The surface of the Shewanella sulfur carrier protein ThiS covered by this antibody Fv is built from strands and their connecting loops. A hydrophobic patch faces the heavy chain (HC), while a more polar, charged area faces the light chain (LC).

Target sequence: MITIKFNGLQEQVGHNPSLLQLIESKEINPKTVALVLNEQVVPRSRWAQIECQDSDKIDIFSAVAGG

Starting Fv: VH: QVQLVQSGAEVKKPGASVKVSCKAFGYTFTDYILHWVRQAPGQGLEWVGWILPLIGKTNYAQKFQGRVTMTRDTSISTAYMELSRLRSDDTAVYYCARFLGFPGDLAIWGQGTMVTVSS VL: DIQMTQSPSSVSASVGDRVTIACRASESISKYLNWYQQRPGKAPQLLIYAASKLESGVPSRFSGSGSGTDFTLTINSLQPEDFATYYCQQDDDLPYTFGGGTKLEIK

This is the structural model for those sequences.
């Protein structure tokens, strides 16, 4: 179990999910959002390769034209 | 090589506005949240807010809501903070800062901009 | 807002001493706690993030510990360049807030 903050709310996740797995679990349309991991934008093409770590902060923002 | 360079000191009267600029060098400006933090003379640090330059999204401390506006011009890698209806207790050094993103990155602060509000 | 309380507000110490600075949050902030050093006339510089992790380039004589509400910064074997003001800062919840600072002065 690791603890992350997703849009400011703490939650526990079982294994270290990829950012893509996390986004899919939230029923978010990936083409409509920008993702910030900690302080840094992560482009959609990298979400499958980046695993969440303990204490990560993930924020999702609406992005009309994509990021 | 990575740095944030801010505009020069300002002297303002109460009721005026000030706009401080912060130009990024040596990194992709749109990839990082940029924070604004102020420090009154001889006092501690106070967070003002942040902007995500990629999309222009902002978040302000409630204390400044309605008086602060943060913007950016991505074509010149520059962020701005405008504070309106100035009063004497707004006298402070204003910093822009890129906080730590991933391990191995560096947290980077601008040199600070002194804003003095006096009648 | 999460209030951050630092103690002591100032400390006098000699080169070679071990100094410990405390920071207390008004509610749990998990490990979302940073430590900054500020030399006179300079911008703050990050020392410690996530309560205990050293920023790149920070000497190993600095260490951080704690979780929840109580945190400490420890400086082992104080050096002349360590005489500065130190701030804790939480990045758990907006608005981010800083402690009041601890001024470390040469004895």
């Amino acid at each position: 179990m690791i603890t992350i903050k997703f849009n400011g709310l703490q939650e526990q996740v079982g294994h270290n999910p990829s950012l893509l797995q996390l986004i899919e679990s939230k029923e978010i349309n990936p083409k409509t959002v920008a993702l910030v991991l900690n302080e840094q934008v992560v482009p959609r093409s990298r979400w499958a390769q980046i695993e969440c770590q303990d204490s990560d902060k993930i924020d999702i923002f609406s992005a009309v034209a994509g990021g | 090589q990575v740095q944030l360079v801010q505009s020069g000191a300002e002297v303002k009267k109460p009721g005026a506005s000030v706009k401080v600029s912060c130009k990024a060098f040596g990194y992709t400006f749109t990839d990082y949240i940029l924070h604004w933090v102020r420090q009154a003379p001889g006092q501690g640090l106070e967070w003002v807010g942040w902007i995500l330059p990629l999309i222009g999204k902002t978040n302000y401390a409630q204390k400044f809501q309605g008086r602060v506006t943060m913007t950016r011009d991505t074509s010149i890698s520059t962020a701005y903070m405008e504070l309106s209806r100035l009063r004497s207790d707004d006298t402070a050094v204003y910093y822009c800062a890129r906080f730590l993103g991933f391990p191995g990155d560096l947290a980077i602060w601008g040199q600070g901009t002194m804003v003095t509000v006096s009648s | 807002d999460i209030q951050m309380t630092q103690s002591p507000s100032s400390v006098s110490a000699s080169v070679g001493d071990r100094v410990t600075i405390a920071c207390r949050a008004s509610e749990s902030i998990s490990k979302y706690l940073n430590w900054y050093q500020q030399r006179p006339g300079k911008a703050p510089q990050l020392l410690i993030y996530a309560a205990s992790k050293l920023e790149s380039g920070v000497p190993s004589r600095f260490s951080g510990s704690g979780s929840g509400t109580d945190f400490t910064l420890t400086i082992n074997s104080l050096q002349p360049e360590d005489f500065a003001t130190y701030y804790c800062q939480q990045d758990d919840d907006l608005p981010y807030t800083f402690g009041g600072g601890t001024k470390l002065e040469i004895k």

Binder residues carry the prefix HC or LC, and unprefixed residues belong to ThiS. Numbering is sequential along each chain and follows no antibody scheme. At the start, HC covers V36, L37, V41 and F61 together with E39 and Q40, and LC meets K5, Q10, S55 and K57. All structures and binding effects described here come from a prediction model, not from experiments. Each mutant is built on and compared with the current lead, initially the starting Fv.

With LC S30F, predicted binding is improved. The serine hydrogen-bonds to Q10, whereas the phenylalanine lies against T3, Q10 and S55. The broader contact probably outweighs the lost hydrogen bond, and this mutant becomes the current lead.

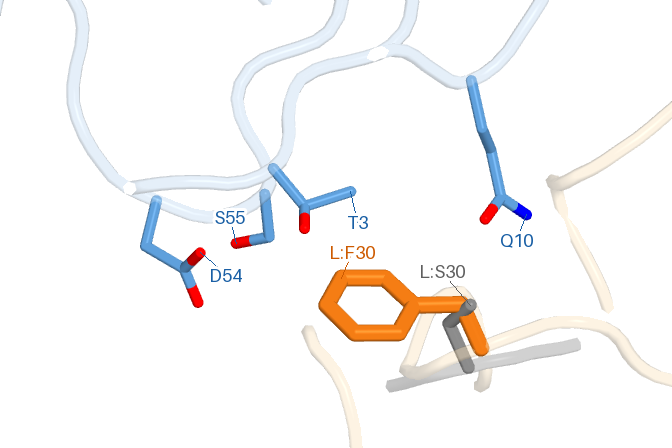
LC S30F beside T3, Q10, D54 and S55, with the old side chain gray, the new one orange and target residues blue. Throughout, dashed lines are the polar contacts of just the one model drawn; the text follows the consensus of the predictions, so the two can differ.

HC Y32L/LC D91S is predicted to be deleterious. The leucine still touches Q40 but cannot hydrogen-bond to it as the tyrosine does. The serine keeps the backbone hydrogen bond to K57 and gives up the salt bridge. Either loss could be responsible.

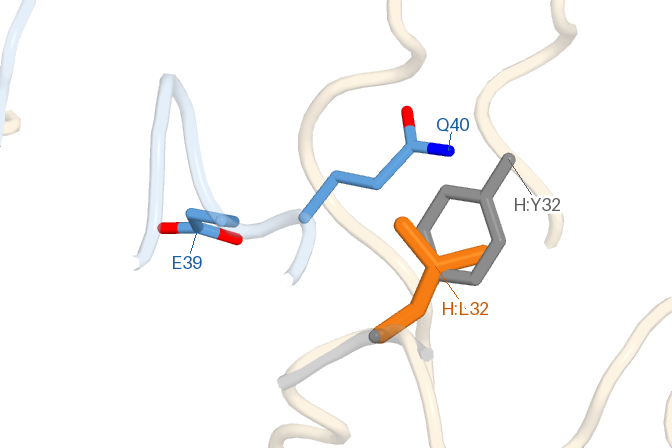
HC Y32L with E39 and Q40.

LC K31Y greatly reduces predicted binding. The lysine forms a salt bridge with D54, which a neutral tyrosine cannot replace. That loss is a plausible cause, but the mutant cannot be placed reliably on the target, so its contacts are unknown.

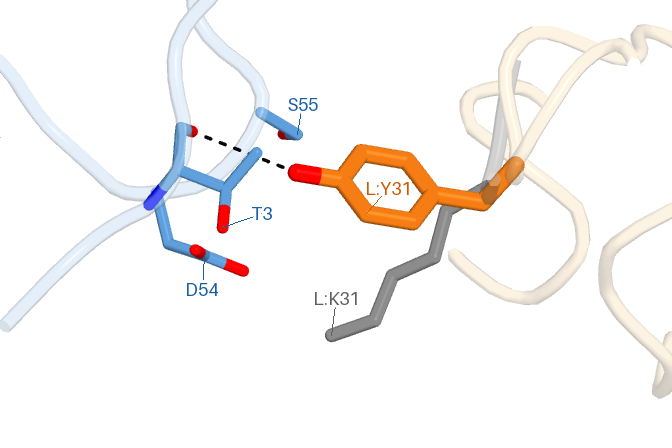
LC K31Y near T3, D54 and S55.

Predicted binding is essentially unchanged by HC D31E/HC F99L, and the current lead stays. HC position 31 bonds to V41 backbone to backbone, which glutamate does as readily as aspartate. The leucine only grazes E39, where the phenylalanine rests against it, apparently at little net cost.

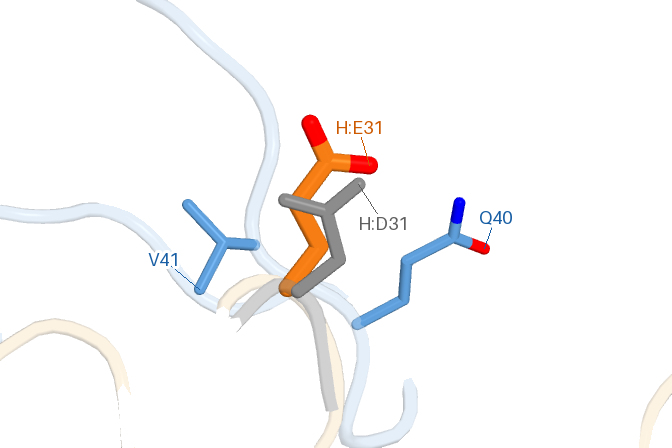
HC D31E with Q40 and V41.

For HC D31N/HC L100I, predicted binding is reduced. The backbone bond to V41 survives, and HC position 100 remains at the fringe of N38 and E39. HC I33 shifts its packing from V36 to E39, but it does so in the preceding neutral mutant too, so the contacts offer no clear explanation.

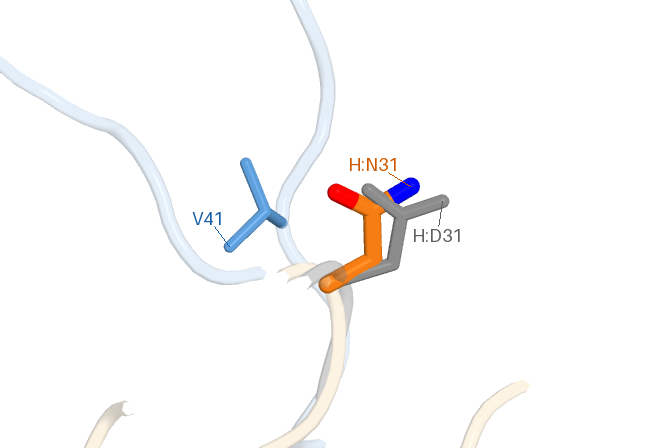
HC D31N next to V41.

HC K57L is predicted to be deleterious. Lysine and leucine both lean on F61, and the contacts do not account for the result. A more hydrophobic side chain beside an aromatic ring is not automatically an advantage.

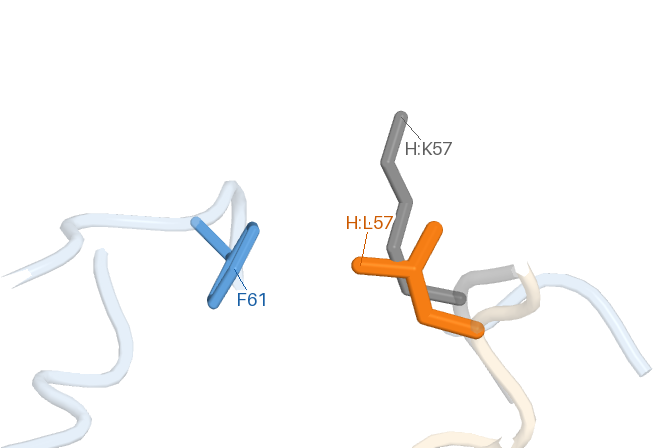
HC K57L next to F61.

The pair HC Y32F/HC I33Y is predicted to be beneficial and joins the current lead. HC F32 stays against Q40 without the hydrogen bond. HC Y33 retains the isoleucine's V36 contact and backbone bond to E39, adds packing against E39 and F61, and hydrogen-bonds to D59. A ring tipped with a hydroxyl seems well suited to a hydrophobic patch with an acidic rim, although this mutant alone cannot separate the substitutions.

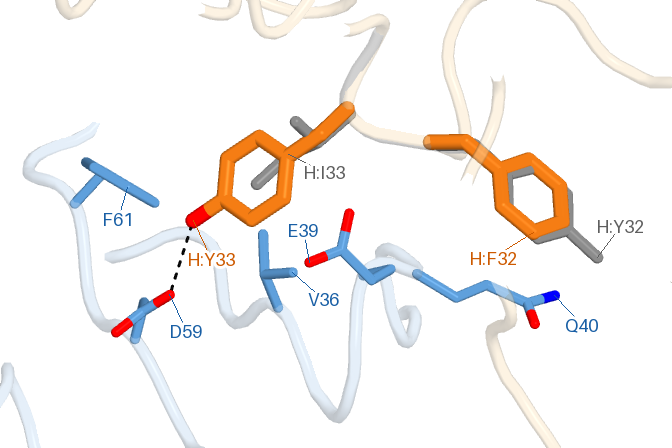
HC Y32F/HC I33Y among V36, E39, Q40, D59 and F61.

HC I55L/LC D91T improves predicted binding, and both substitutions are carried forward. Leucine touches F61 just as isoleucine does. Threonine preserves the backbone bond to K57, with which LC D91 no longer forms a salt bridge at this stage. A subtle gain in fit is possible, but the unchanged contacts reveal neither the cause nor which substitution matters.

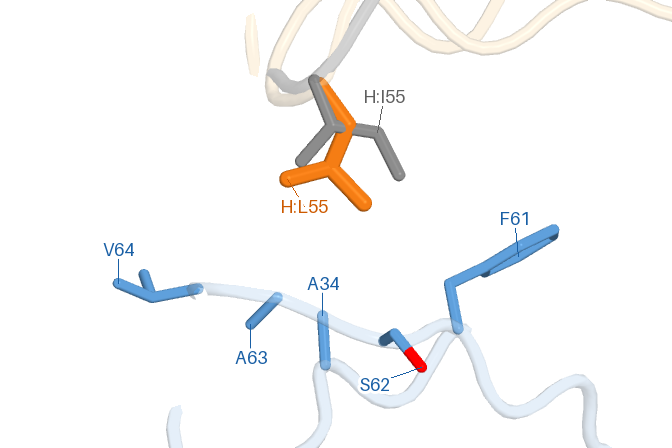
HC I55L with A34, F61, S62, A63 and V64.

With HC Y33K/HC G101E, predicted binding is reduced. The lysine makes a salt bridge with D59, and the glutamate makes one with K57 while touching N38 and E39. However, the tyrosine's packing against V36 and F61 disappears, as does the hydrogen bond from LC Y96 to K57. Charges are costly to remove from water, so the new ion pairs may not repay these losses.

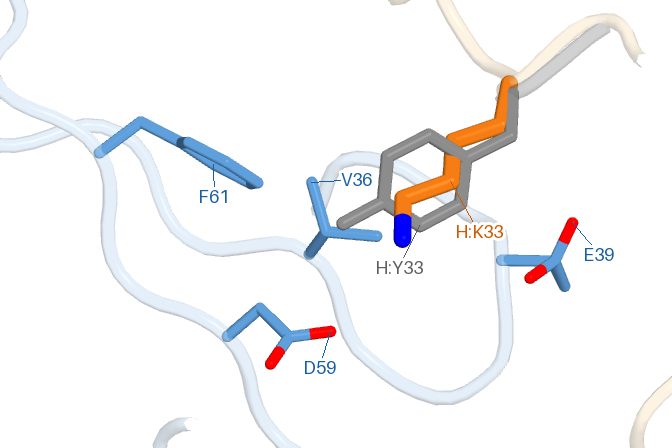
HC Y33K with V36, E39, D59 and F61.

HC L52I/LC D92F is predicted to be strongly deleterious. The isoleucine keeps F61 but loses V36, and HC Y33 and HC W50 both come away from F61. The phenylalanine retains the backbone bond to K5 but replaces the K5 salt bridge and Q10 hydrogen bond with packing. Both the hydrophobic and the polar areas are disturbed, and either may contribute.

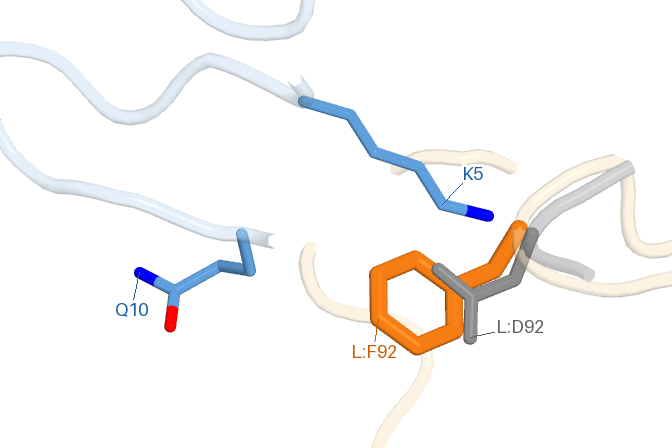
LC D92F with K5 and Q10.

The reversion HC Y33I reduces predicted binding. Isoleucine holds on to E39, but its contacts do not extend to V36, F61 or D59. Because this substitution is made alone, it shows that the model prefers tyrosine here, probably for its reach across the patch.

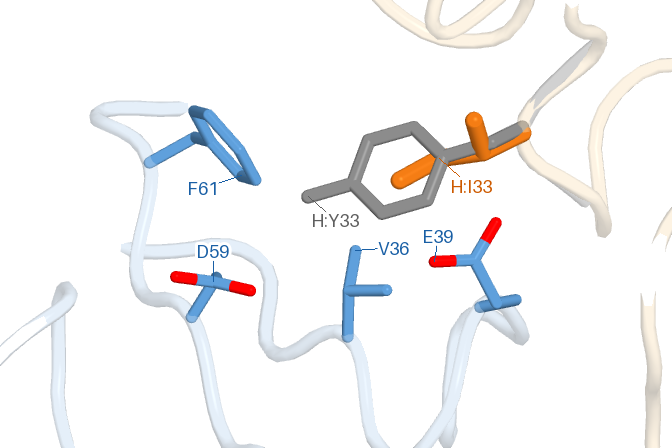
HC Y33I with V36, E39, D59 and F61.

Predicted binding is sharply reduced by HC L55Q/LC D92L. No trustworthy arrangement of the complex emerges, so any explanation rests on the old contacts. A polar amide replaces the leucine beside F61, and a hydrocarbon replaces the carboxylate that serves K5 and Q10. Each is a plausible chemical mismatch.

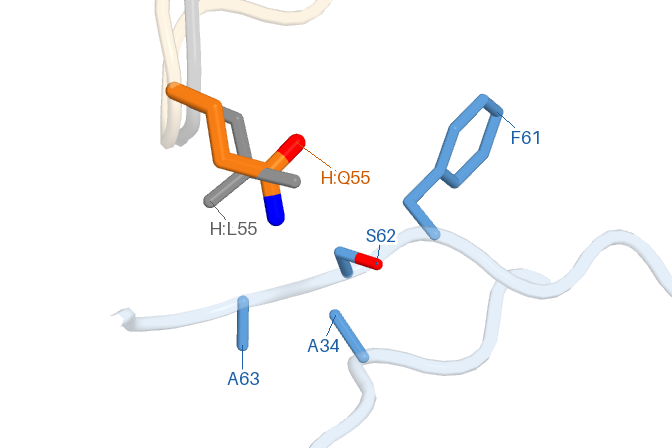
HC L55Q, overlaid on the current lead's pose, with A34, F61, S62 and A63.

HC D31Y is predicted to be roughly neutral and is not kept. The backbone bond to V41 persists, and the ring adds contact with V41 and P43. Extra contact therefore need not bring a predicted gain, and the backbone seems to do the main work here.

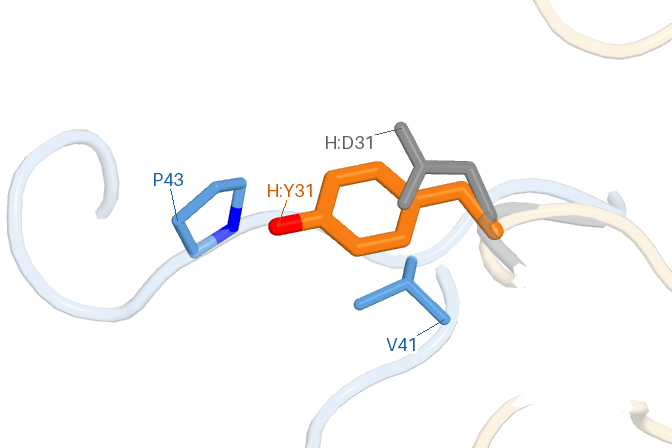
HC D31Y with V41 and P43.

LC F30K reduces predicted binding. The lysine trades packing against T3 and S55 for contact and a hydrogen bond with Q10, and it brings a positive charge close to K5. The salt bridge from LC K31 to D54 and the contact of LC Y32 with K5 also vanish. Repulsion and lost packing probably both contribute.

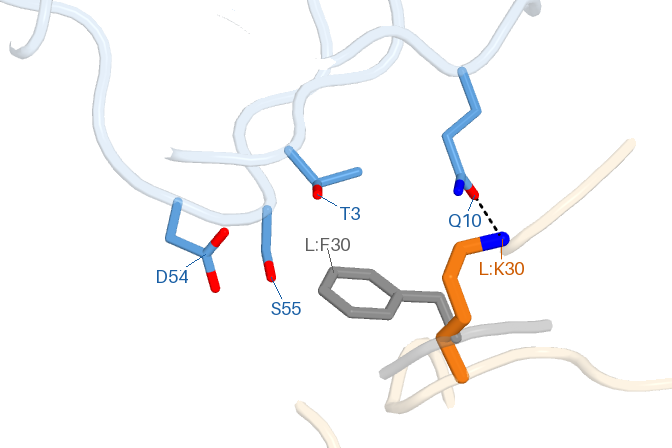
LC F30K with T3, Q10, D54 and S55.

The combination HC F99Y/LC K31D is predicted to be deleterious. Tyrosine meets E39 much as phenylalanine does. The aspartate hydrogen-bonds to S55 but forfeits the D54 salt bridge, and LC F30 shifts from T3 and S55 to Q10. The charge reversal is the likelier cause, in line with LC K31Y, though it is not isolated here.

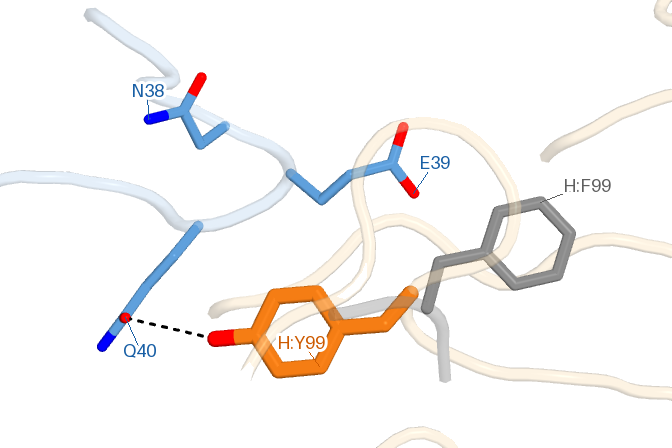
HC F99Y with N38, E39 and Q40.

For HC G101S/LC D92Q, predicted binding is reduced. The serine gains a hydrogen bond to Q40, while HC F102 loses its contact there. The glutamine still hydrogen-bonds to K5 but lacks the salt bridge and the bond to Q10. A neutral amide may be an incomplete substitute for the carboxylate, although replacing the glycine could also matter.

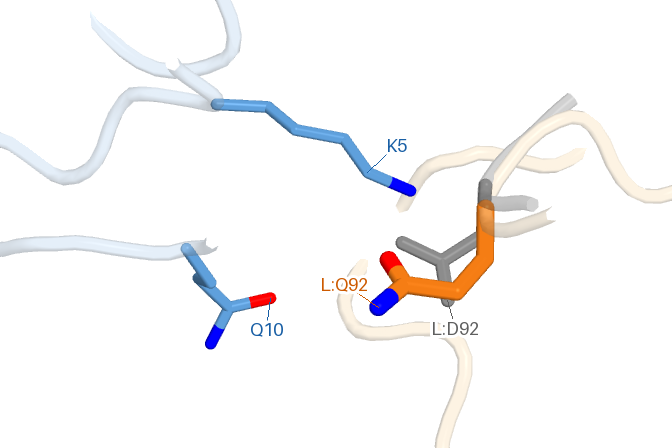
LC D92Q with K5 and Q10.

The best design overall carries HC Y32F/HC I33Y/HC I55L/LC S30F/LC D91T. Its predicted binding is greatly improved over the start, and its interface is modelled with confidence.

Final Fv: VH: QVQLVQSGAEVKKPGASVKVSCKAFGYTFTDFYLHWVRQAPGQGLEWVGWILPLLGKTNYAQKFQGRVTMTRDTSISTAYMELSRLRSDDTAVYYCARFLGFPGDLAIWGQGTMVTVSS VL: DIQMTQSPSSVSASVGDRVTIACRASESIFKYLNWYQQRPGKAPQLLIYAASKLESGVPSRFSGSGSGTDFTLTINSLQPEDFATYYCQQTDDLPYTFGGGTKLEIK

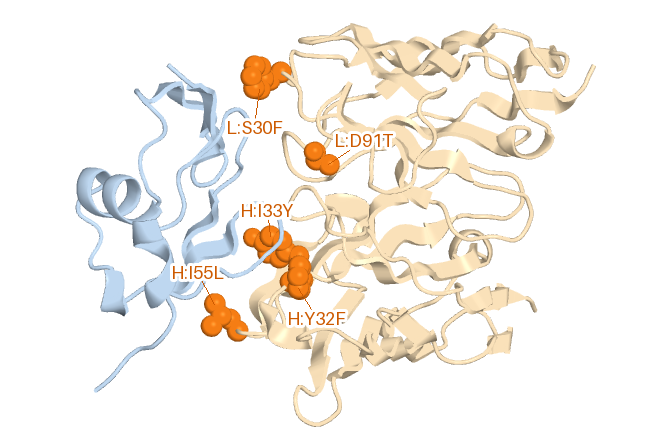
The whole final complex, with ThiS pale blue, the Fv pale orange and side chains that differ from the start as orange spheres.

On the hydrophobic patch of ThiS, the predictions favor tyrosine at HC position 33, spanning V36, E39 and F61 and bonding to D59, with HC W50, HC L52 and HC L55 completing a nonpolar cover over F61. HC F32 against Q40 and LC T91 at K57 belong to the favored design, but like HC L55 they are never tested alone. HC position 31 binds V41 through its backbone and appears to tolerate quite different side chains.

On the polar area, the predictions favor an aromatic ring at LC position 30 over T3 and S55, along with complementary charges: LC K31 opposite D54 and, judging only from paired substitutions, LC D92 opposite K5. They argue against removing those charges, placing a positive side chain near K5, giving up the ring of HC Y33, or exchanging HC K57 for leucine.